How does a binder grip a surface where aromatic rings lie among asparagines, serines and exposed backbone? The rings call for nonpolar cover, while the polar groups need hydrogen-bond partners once water is displaced. Here the surface belongs to a PilZ domain-containing protein from Clostridiaceae, and the binder is a nanobody. All complexes are modelled, and all binding outcomes are predictions rather than measurements.

Target: MVVEKRRYKRVKFDCEILYPTVIYNNEKRLFSDNCKLYTVDISEAGIALKSNFFIPKDAFITFFLRIEDHLPFRALVKVRWNKSSNGFFFCGGEFIALNLEDIHKIRTYITKHTNNMEV

Starting binder: QVQLVESGGGLVQAGGSLRLSCAASGFTVSNNAMHWYRQAPGKEREWVAAIDWFFPGTHYADSVKGRFTISRDNAKNTVYLQMNSLKPEDTAVYYCNVAVGTRSGGFRSYWGQGTQVTVSS

This is the structural model for those sequences.
């Protein structure tokens, strides 16, 4: 995995993304039963994902994101990089147009998990 | 049950060609991204190529672009790796690989046993 230059703290965040929409070159792709997409880590600015299908650079992914017991919010991510590892595809992207309330949910999660992830 | 069986490896002189096959069972290759990896002695396993179904297309490591071609035959449930202009550094065990969704909502990665490719100088 390519290590990104850090502007924001990143923490492990592992949850399944249900019913995403992927948009690339004005083509909308709907999830099928065989598509699986999971988060890997998260920051205020972006998210890394793991999938069993390829997601092109510059694609947009929209999905509902739930952090702990907060209400889910709609996320929009522009894909900035991708790679393959061990039969999986990974990609990373930046959040587009998060509102302040949703940023606060992410910030709170990061603060809670930054210094005590594991000894 | 998922199985992947590679074949077509062998000994070839530099500049030569080989075609590897990966016969798949327990899932359909048309509905899954299929990968080739290779592992040279004393080195970590490295990704070589993939063929995807969701955004149909082929993808290659820089070291093999222009020389290797991944393809599939959906009727035979088989994936191929055509390797041309082979070099000694292509010497490795080649593995076919897939990540398949499980009932529990995760992925499970499956590997074949590998097929040896040896390129003599």
């Amino acid at each position: 995995m390519v290590v990104e230059k850090r502007r924001y703290k990143r923490v492990k965040f592992d949850c399944e993304i249900l019913y995403p929409t992927v948009i690339y070159n004005n083509e909308k792709r709907l999830f099928s039963d065989n598509c699986k997409l999971y988060t890997v880590d998260i920051s205020e600015a972006g998210i890394a994902l793991k999938s069993n299908f390829f997601i092109p650079k510059d694609a947009f992914i929209t999905f509902f994101l739930r952090i702990e017991d907060h209400l889910p919010f709609r996320a929009l991510v522009k894909v900035r990089w991708n790679k393959s590892s061990n039969g999986f595809f990974f990609c990373g992207g930046e959040f587009i147009a998060l509102n302040l309330e949703d940023i606060h949910k992410i910030r709170t999660y990061i603060t809670k998990h930054t210094n005590n992830m594991e000894v | 049950q998922v199985q992947l069986v590679e074949s077509g490896g062998g000994l070839v002189q530099a500049g030569g060609s080989l075609r590897l096959s990966c016969a798949a069972s327990g899932f359909t290759v048309s509905n899954n991204a299929m990968h080739w990896y290779r592992q040279a002695p004393g080195k970590e396993r490295e990704w070589v190529a993939a063929i995807d179904w969701f955004f149909p297309g082929t993808h290659y490591a820089d070291s093999v672009k222009g020389r290797f071609t991944i393809s599939r035959d959906n009727a035979k449930n088989t994936v191929y790796l055509q390797m041309n202009s082979l070099k000694p550094e292509d010497t490795a065990v080649y593995y076919c690989n897939v990540a398949v969704g499980t009932r529990s909502g995760g992925f499970r990665s499956y590997w074949g046993q590998g097929t040896q490719v040896t390129v003599s100088s």

Numbering runs sequentially along each chain, not by an antibody scheme. Each mutant is made from and compared with the baseline, the best design so far.

Q: If you changed binder aspartate 52 to glutamate, what would you anticipate for binding?

A: A predicted decline. Asp52, in CDR2, rests against target Phe54 and hydrogen-bonds to its backbone. Glutamate keeps the charge but adds a methylene, which may fit poorly in these surroundings. The mutant cannot be placed reliably, and the baseline stands.

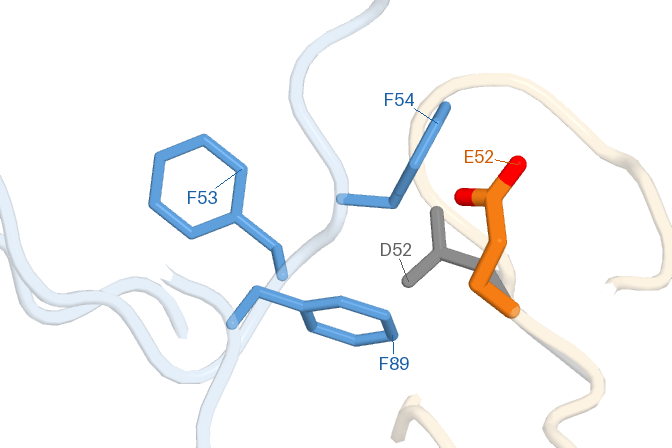
Aspartate 52 (gray) to glutamate (orange), with target Phe53, Phe54 and Phe89 (blue). These views use one predicted model apiece and draw its polar contacts as dashes; the text counts only contacts that most of the models share.

Q: Alanine 33 to leucine: good idea or bad idea for binding?

A: Bad idea; predicted binding drops sharply. In CDR1, Ala33 meets target Phe89 with just a methyl group. Leucine yields no dependable model and may be too bulky, so alanine stays.

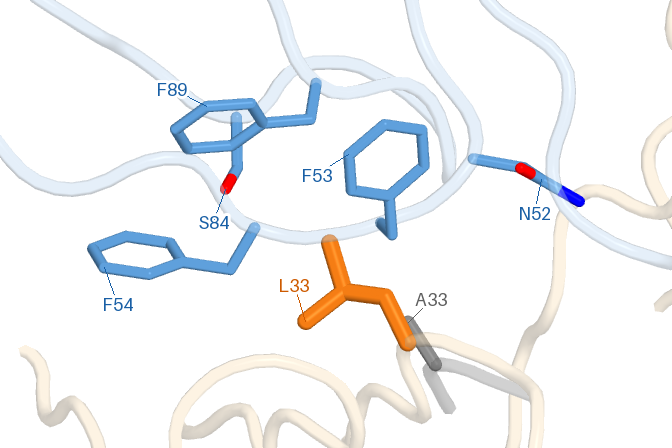
Alanine 33 to leucine, with target Asn52, Phe54 and Phe89.

Q: Does proline 56 to arginine favour or disfavour binding?

A: It favours predicted binding and enters the baseline. Pro56 in CDR2 only grazes target Arg29, and arginine finds no consistent partner. Binder Asp52 also stops leaning on target Phe54. These contacts do not explain the gain.

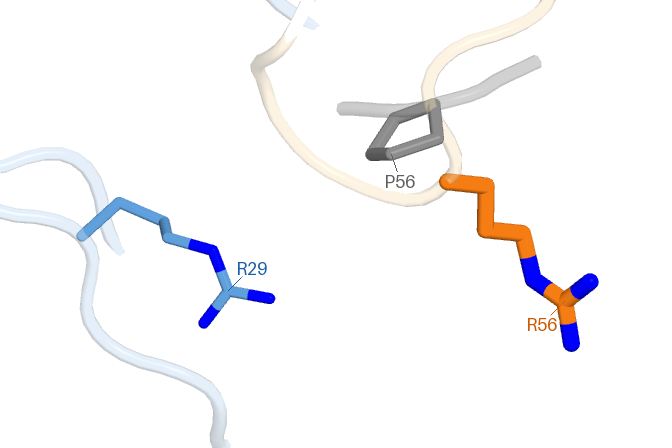
Proline 56 to arginine, with target Arg29.

Q: With aspartate 52 to glutamate and serine 109 to leucine, is the mutant predicted to bind less well than the baseline?

A: Yes, less well, and neither is kept. Glu52 lies against target Phe54 and Phe89, and Leu109 in CDR3 against target Asn86. Both positions lose a hydrogen bond to target backbone, which the added packing may not repay.

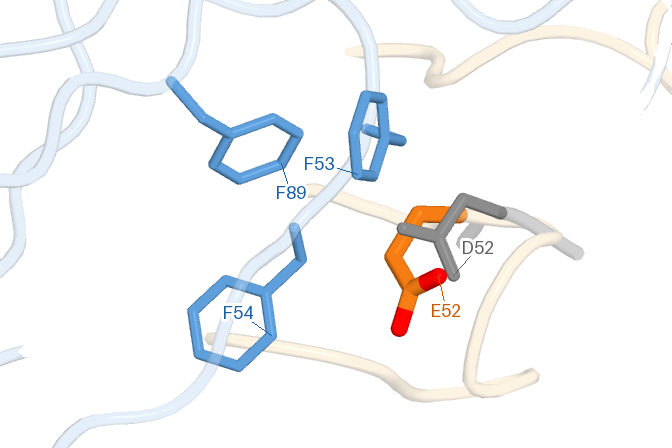
Aspartate 52 to glutamate, with target Phe53, Phe54 and Phe89.

Q: What would you anticipate from phenylalanine 55 to tyrosine with phenylalanine 107 to isoleucine?

A: A large predicted decline, so both are discarded. Phe55 in CDR2 covers target Val22, Tyr24 and Arg29, while Phe107 in CDR3 sits among target Lys36, Tyr38, Asn52 and Phe88. No reliable complex emerges, and either the added hydroxyl or the lost ring could be responsible.

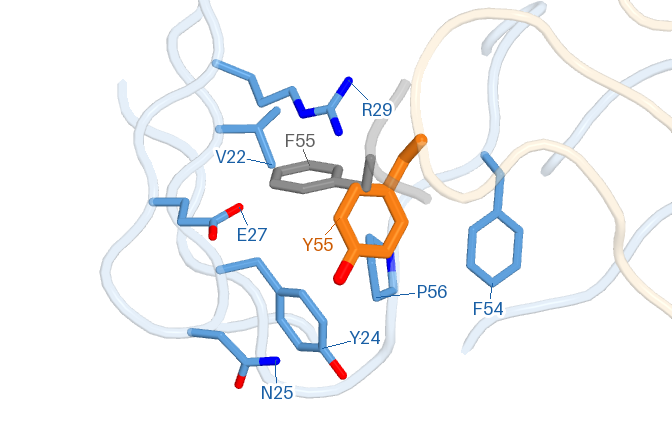
Phenylalanine 55 to tyrosine, with target Val22, Tyr24 and Arg29.

Q: Serine 109 to leucine alone: good idea or bad?

A: Bad idea; predicted binding falls steeply, and serine stays. Its hydroxyl bonds to the backbone of target Asn86, which leucine's side chain cannot do. That loss may go uncompensated here, though the mutant's placement is uncertain.

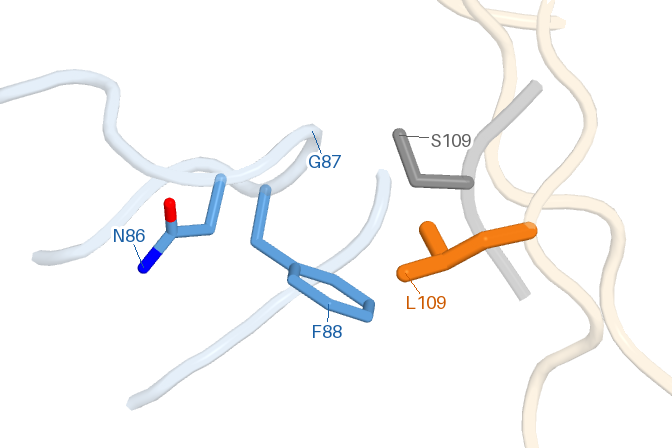
Serine 109 to leucine, with target Asn86, Gly87 and Phe88.

Q: Do aspartate 52 to threonine and phenylalanine 54 to leucine together favour or disfavour binding?

A: They disfavour predicted binding and are dropped. Thr52 touches target Phe89 but lacks aspartate's backbone hydrogen bond. Binder Phe54 reaches target Val22, Arg29, Cys35 and Phe53, whereas leucine retains only the last. The two effects cannot be separated.

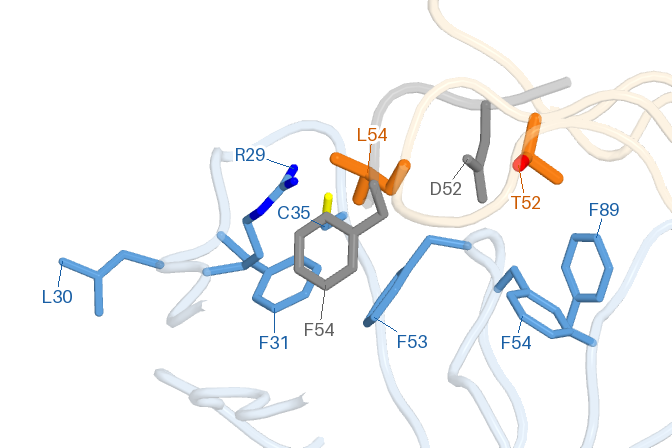
Phenylalanine 54 to leucine and aspartate 52 to threonine, with target Arg29, Phe53, Phe54 and Phe89.

Q: With asparagine 31 to lysine and alanine 33 to glycine, is predicted binding weaker than the baseline's?

A: Yes, weaker, so CDR1 stays unchanged. Lys31 makes fuller contact with target Asn34, and Gly33 trades alanine's light contacts for a backbone-to-backbone hydrogen bond with target Asn52. These gains leave the decline unexplained, though glycine's flexibility may carry a cost.

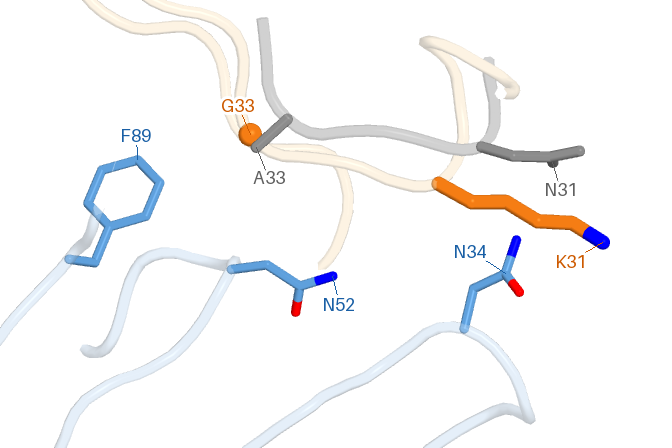
Alanine 33 to glycine and asparagine 31 to lysine, with target Asn34, Asn52 and Phe89.

Q: If you tried aspartate 52 to glutamate with phenylalanine 54 to serine, what would you expect?

A: A predicted improvement, and both join the baseline. Glu52 keeps the hydrogen bond to target Phe54's backbone and adds packing against target Phe53 and Phe54. Ser54 has no lasting contact, while binder Trp53 gains target Asn52. Since glutamate fares worse in the earlier mutants, removing the nearby ring may give it room.

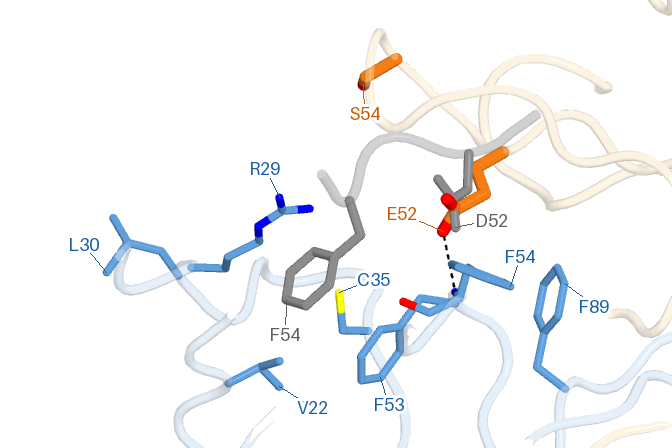
Aspartate 52 to glutamate and phenylalanine 54 to serine, with target Arg29, Cys35, Phe53 and Phe54.

Q: Serine 109 to leucine on this baseline: good idea or bad?

A: Bad idea; predicted binding drops sharply, and serine remains. Leucine reaches target Phe88 but gives up hydrogen bonds to target Asn86's backbone and side chain. Binder Tyr37 also loses its hold on target Ser85, suggesting a wider disturbance along this loop.

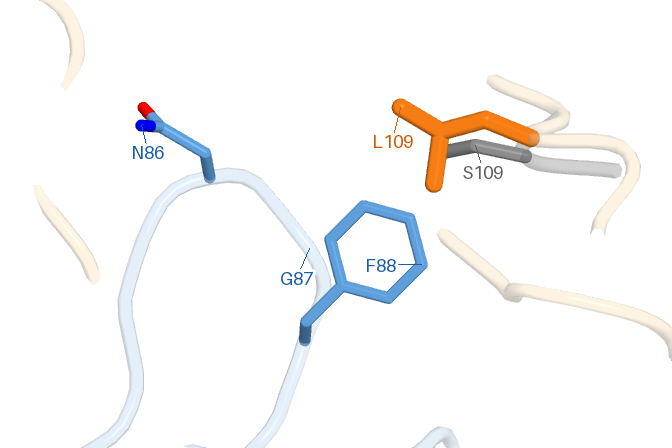
Serine 109 to leucine, with the old binder laid onto the new pose beside target Asn86, Gly87 and Phe88.

Q: Does histidine 59 to glutamine favour or disfavour binding?

A: It strongly disfavours predicted binding and is not kept. Either side chain at this CDR2 position touches target Phe54, but binder Trp53 loses target Asn52. Histidine's flat ring may suit the aromatic partner better than a flexible amide does.

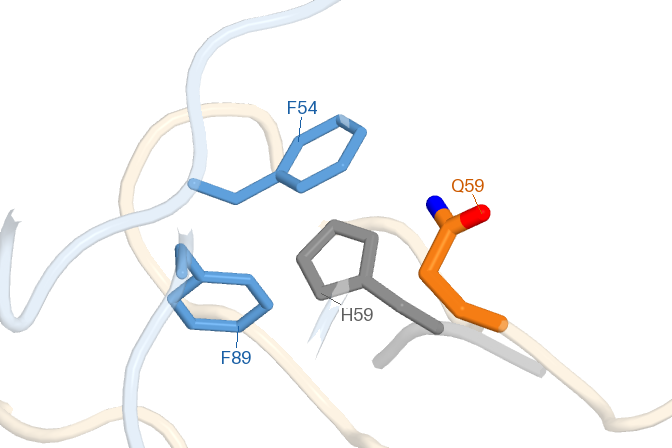
Histidine 59 to glutamine, with target Phe54 and Phe89.

Q: With asparagine 31 to threonine and arginine 56 to proline, is the mutant expected to bind less well?

A: Yes, far less well, so the baseline holds. Position 31 skims target Asn34 either way. Arg56 brushes target Leu30, Ser32, Cys35 and Phe53, and proline only target Arg29. Arginine's earlier gain points to position 56, but threonine may contribute.

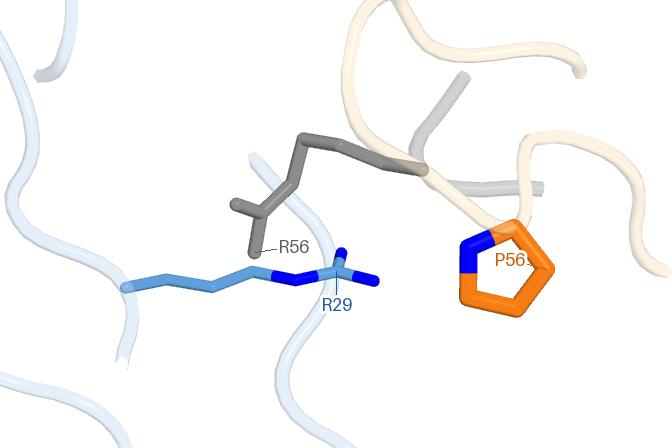
Arginine 56 to proline, with the old binder laid onto the new pose beside target Arg29.

Q: What would you anticipate from phenylalanine 107 to leucine?

A: A predicted decline, so phenylalanine stays. Leucine meets the same target residues, Lys36, Tyr38, Asn52 and Phe88, but probably fills the space less fully than a ring. Elsewhere, binder Glu52 loses its hydrogen bond to target backbone as binder Ser54 picks it up.

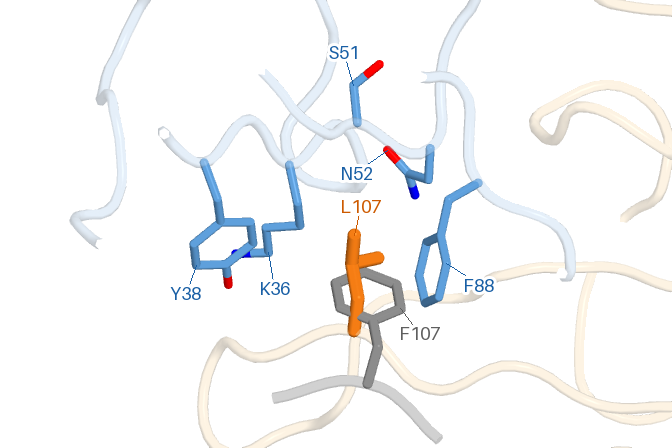
Phenylalanine 107 to leucine, with target Lys36, Tyr38, Asn52 and Phe88.

Q: Arginine 56 to isoleucine with serine 109 to histidine: good idea or bad?

A: Bad idea; predicted binding falls steeply, and neither is retained. The pair removes arginine's long polar reach and the small hydroxyl that bonds to target Asn86. Without a trustworthy structure or separate mutants, the cause stays open.

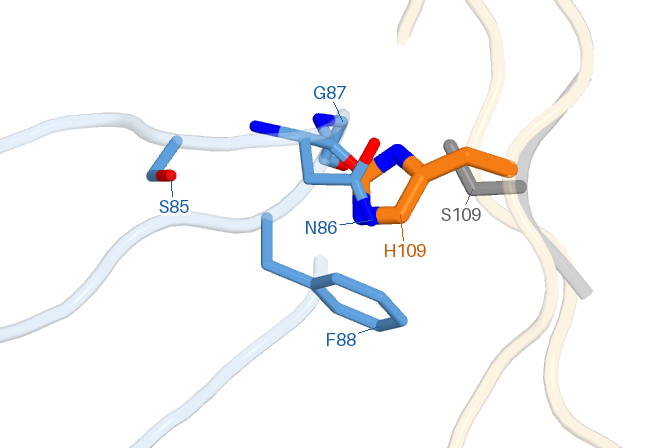
Serine 109 to histidine, with the mutant laid onto the baseline's pose beside target Ser85, Asn86 and Phe88.

Q: Do glycine 101 to leucine and serine 109 to leucine together favour or disfavour binding?

A: They favour predicted binding, and both enter the baseline. Gly101 in CDR3 has no regular partner, whereas Leu101 lies against target Asn34 and Lys36. Leu109 trades hydrogen bonds for packing against target Asn86 and Phe88. Leu109 alone does much worse on the same baseline, so Leu101 makes the difference, perhaps by anchoring the loop. Leu101 by itself is untested.

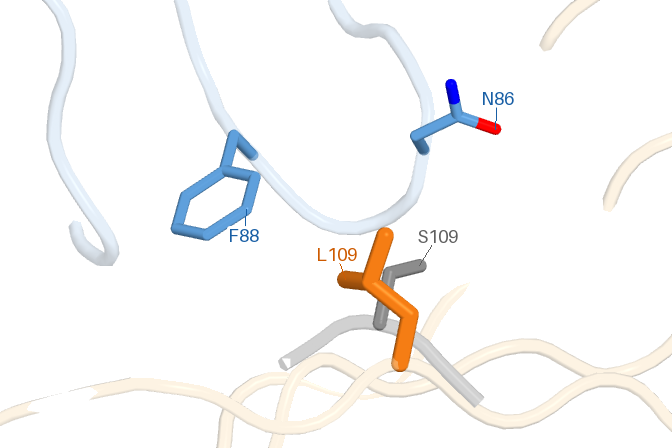
Serine 109 to leucine, with target Asn86 and Phe88.

Q: With tryptophan 53 to aspartate and histidine 59 to lysine, is predicted binding weaker?

A: Yes, much weaker, and both are rejected. Trp53 in CDR2 spans target Asn34, Cys35, Asn52 and Phe53, while His59 meets target Phe54. Replacing both rings with charged groups probably sacrifices that packing, although no dependable model shows how.

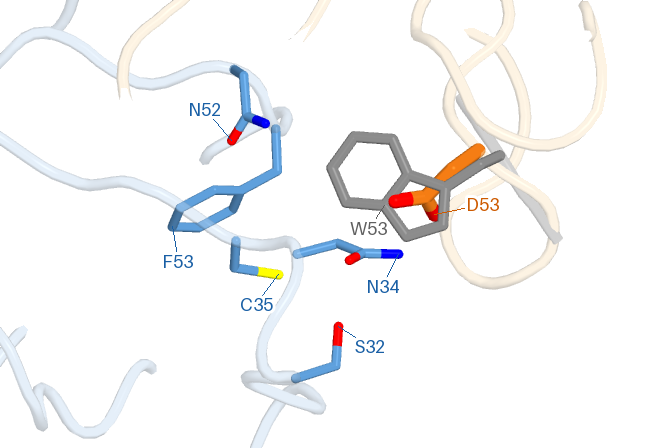
Tryptophan 53 to aspartate, with the mutant laid onto the baseline's pose beside target Asn34, Cys35, Asn52 and Phe53.

Q: If you tried alanine 33 to serine, what would you anticipate?

A: A large predicted decline, so alanine remains. Ala33 lightly touches target Asn52 and Phe89. Serine might bury a hydroxyl without a partner, but the mutant cannot be positioned with confidence.

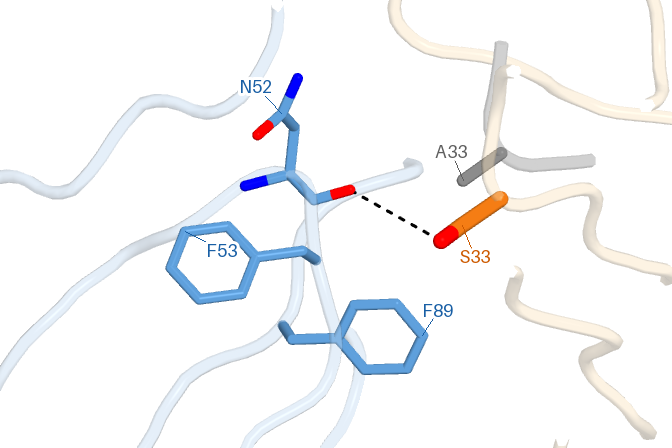
Alanine 33 to serine, with target Asn52, Phe53 and Phe89.

The best design overall carries Glu52, Ser54, Arg56, Leu101 and Leu109. It is predicted to bind far better than the start, with a confidently modelled interface.

Final binder: QVQLVESGGGLVQAGGSLRLSCAASGFTVSNNAMHWYRQAPGKEREWVAAIEWSFRGTHYADSVKGRFTISRDNAKNTVYLQMNSLKPEDTAVYYCNVAVLTRSGGFRLYWGQGTQVTVSS

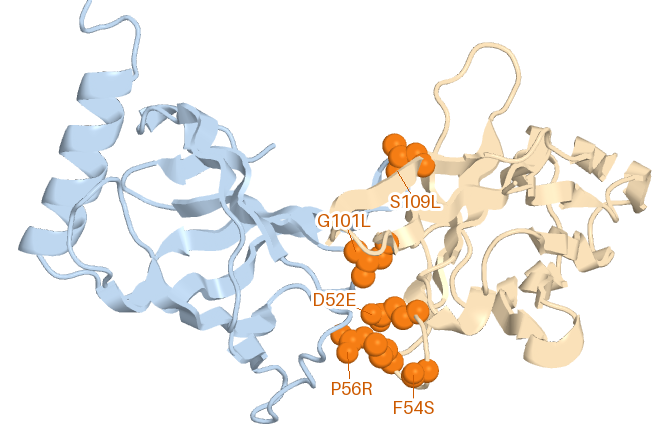
The final complex, with the target pale blue, the binder pale orange and side chains that differ from the start as orange spheres.

For this target, the predictions favour rings against its aromatic patches: binder Trp53 at target Phe53, His59 at target Phe54, and Phe107 at target Tyr38 and Phe88. Polar side chains pair with exposed backbone, as binder His35, Tyr37 and Asn97, never varied, do along target Ser85 to Gly87. Elsewhere in the binder, they favour arginine at 56 and two combinations: Glu52 with a small Ser54, and Leu109 with a nonpolar Leu101.

They argue against replacing binder Ala33 with leucine or serine, removing the rings at 53, 59 or 107, and giving up Ser109's hydrogen bonds without added packing at 101.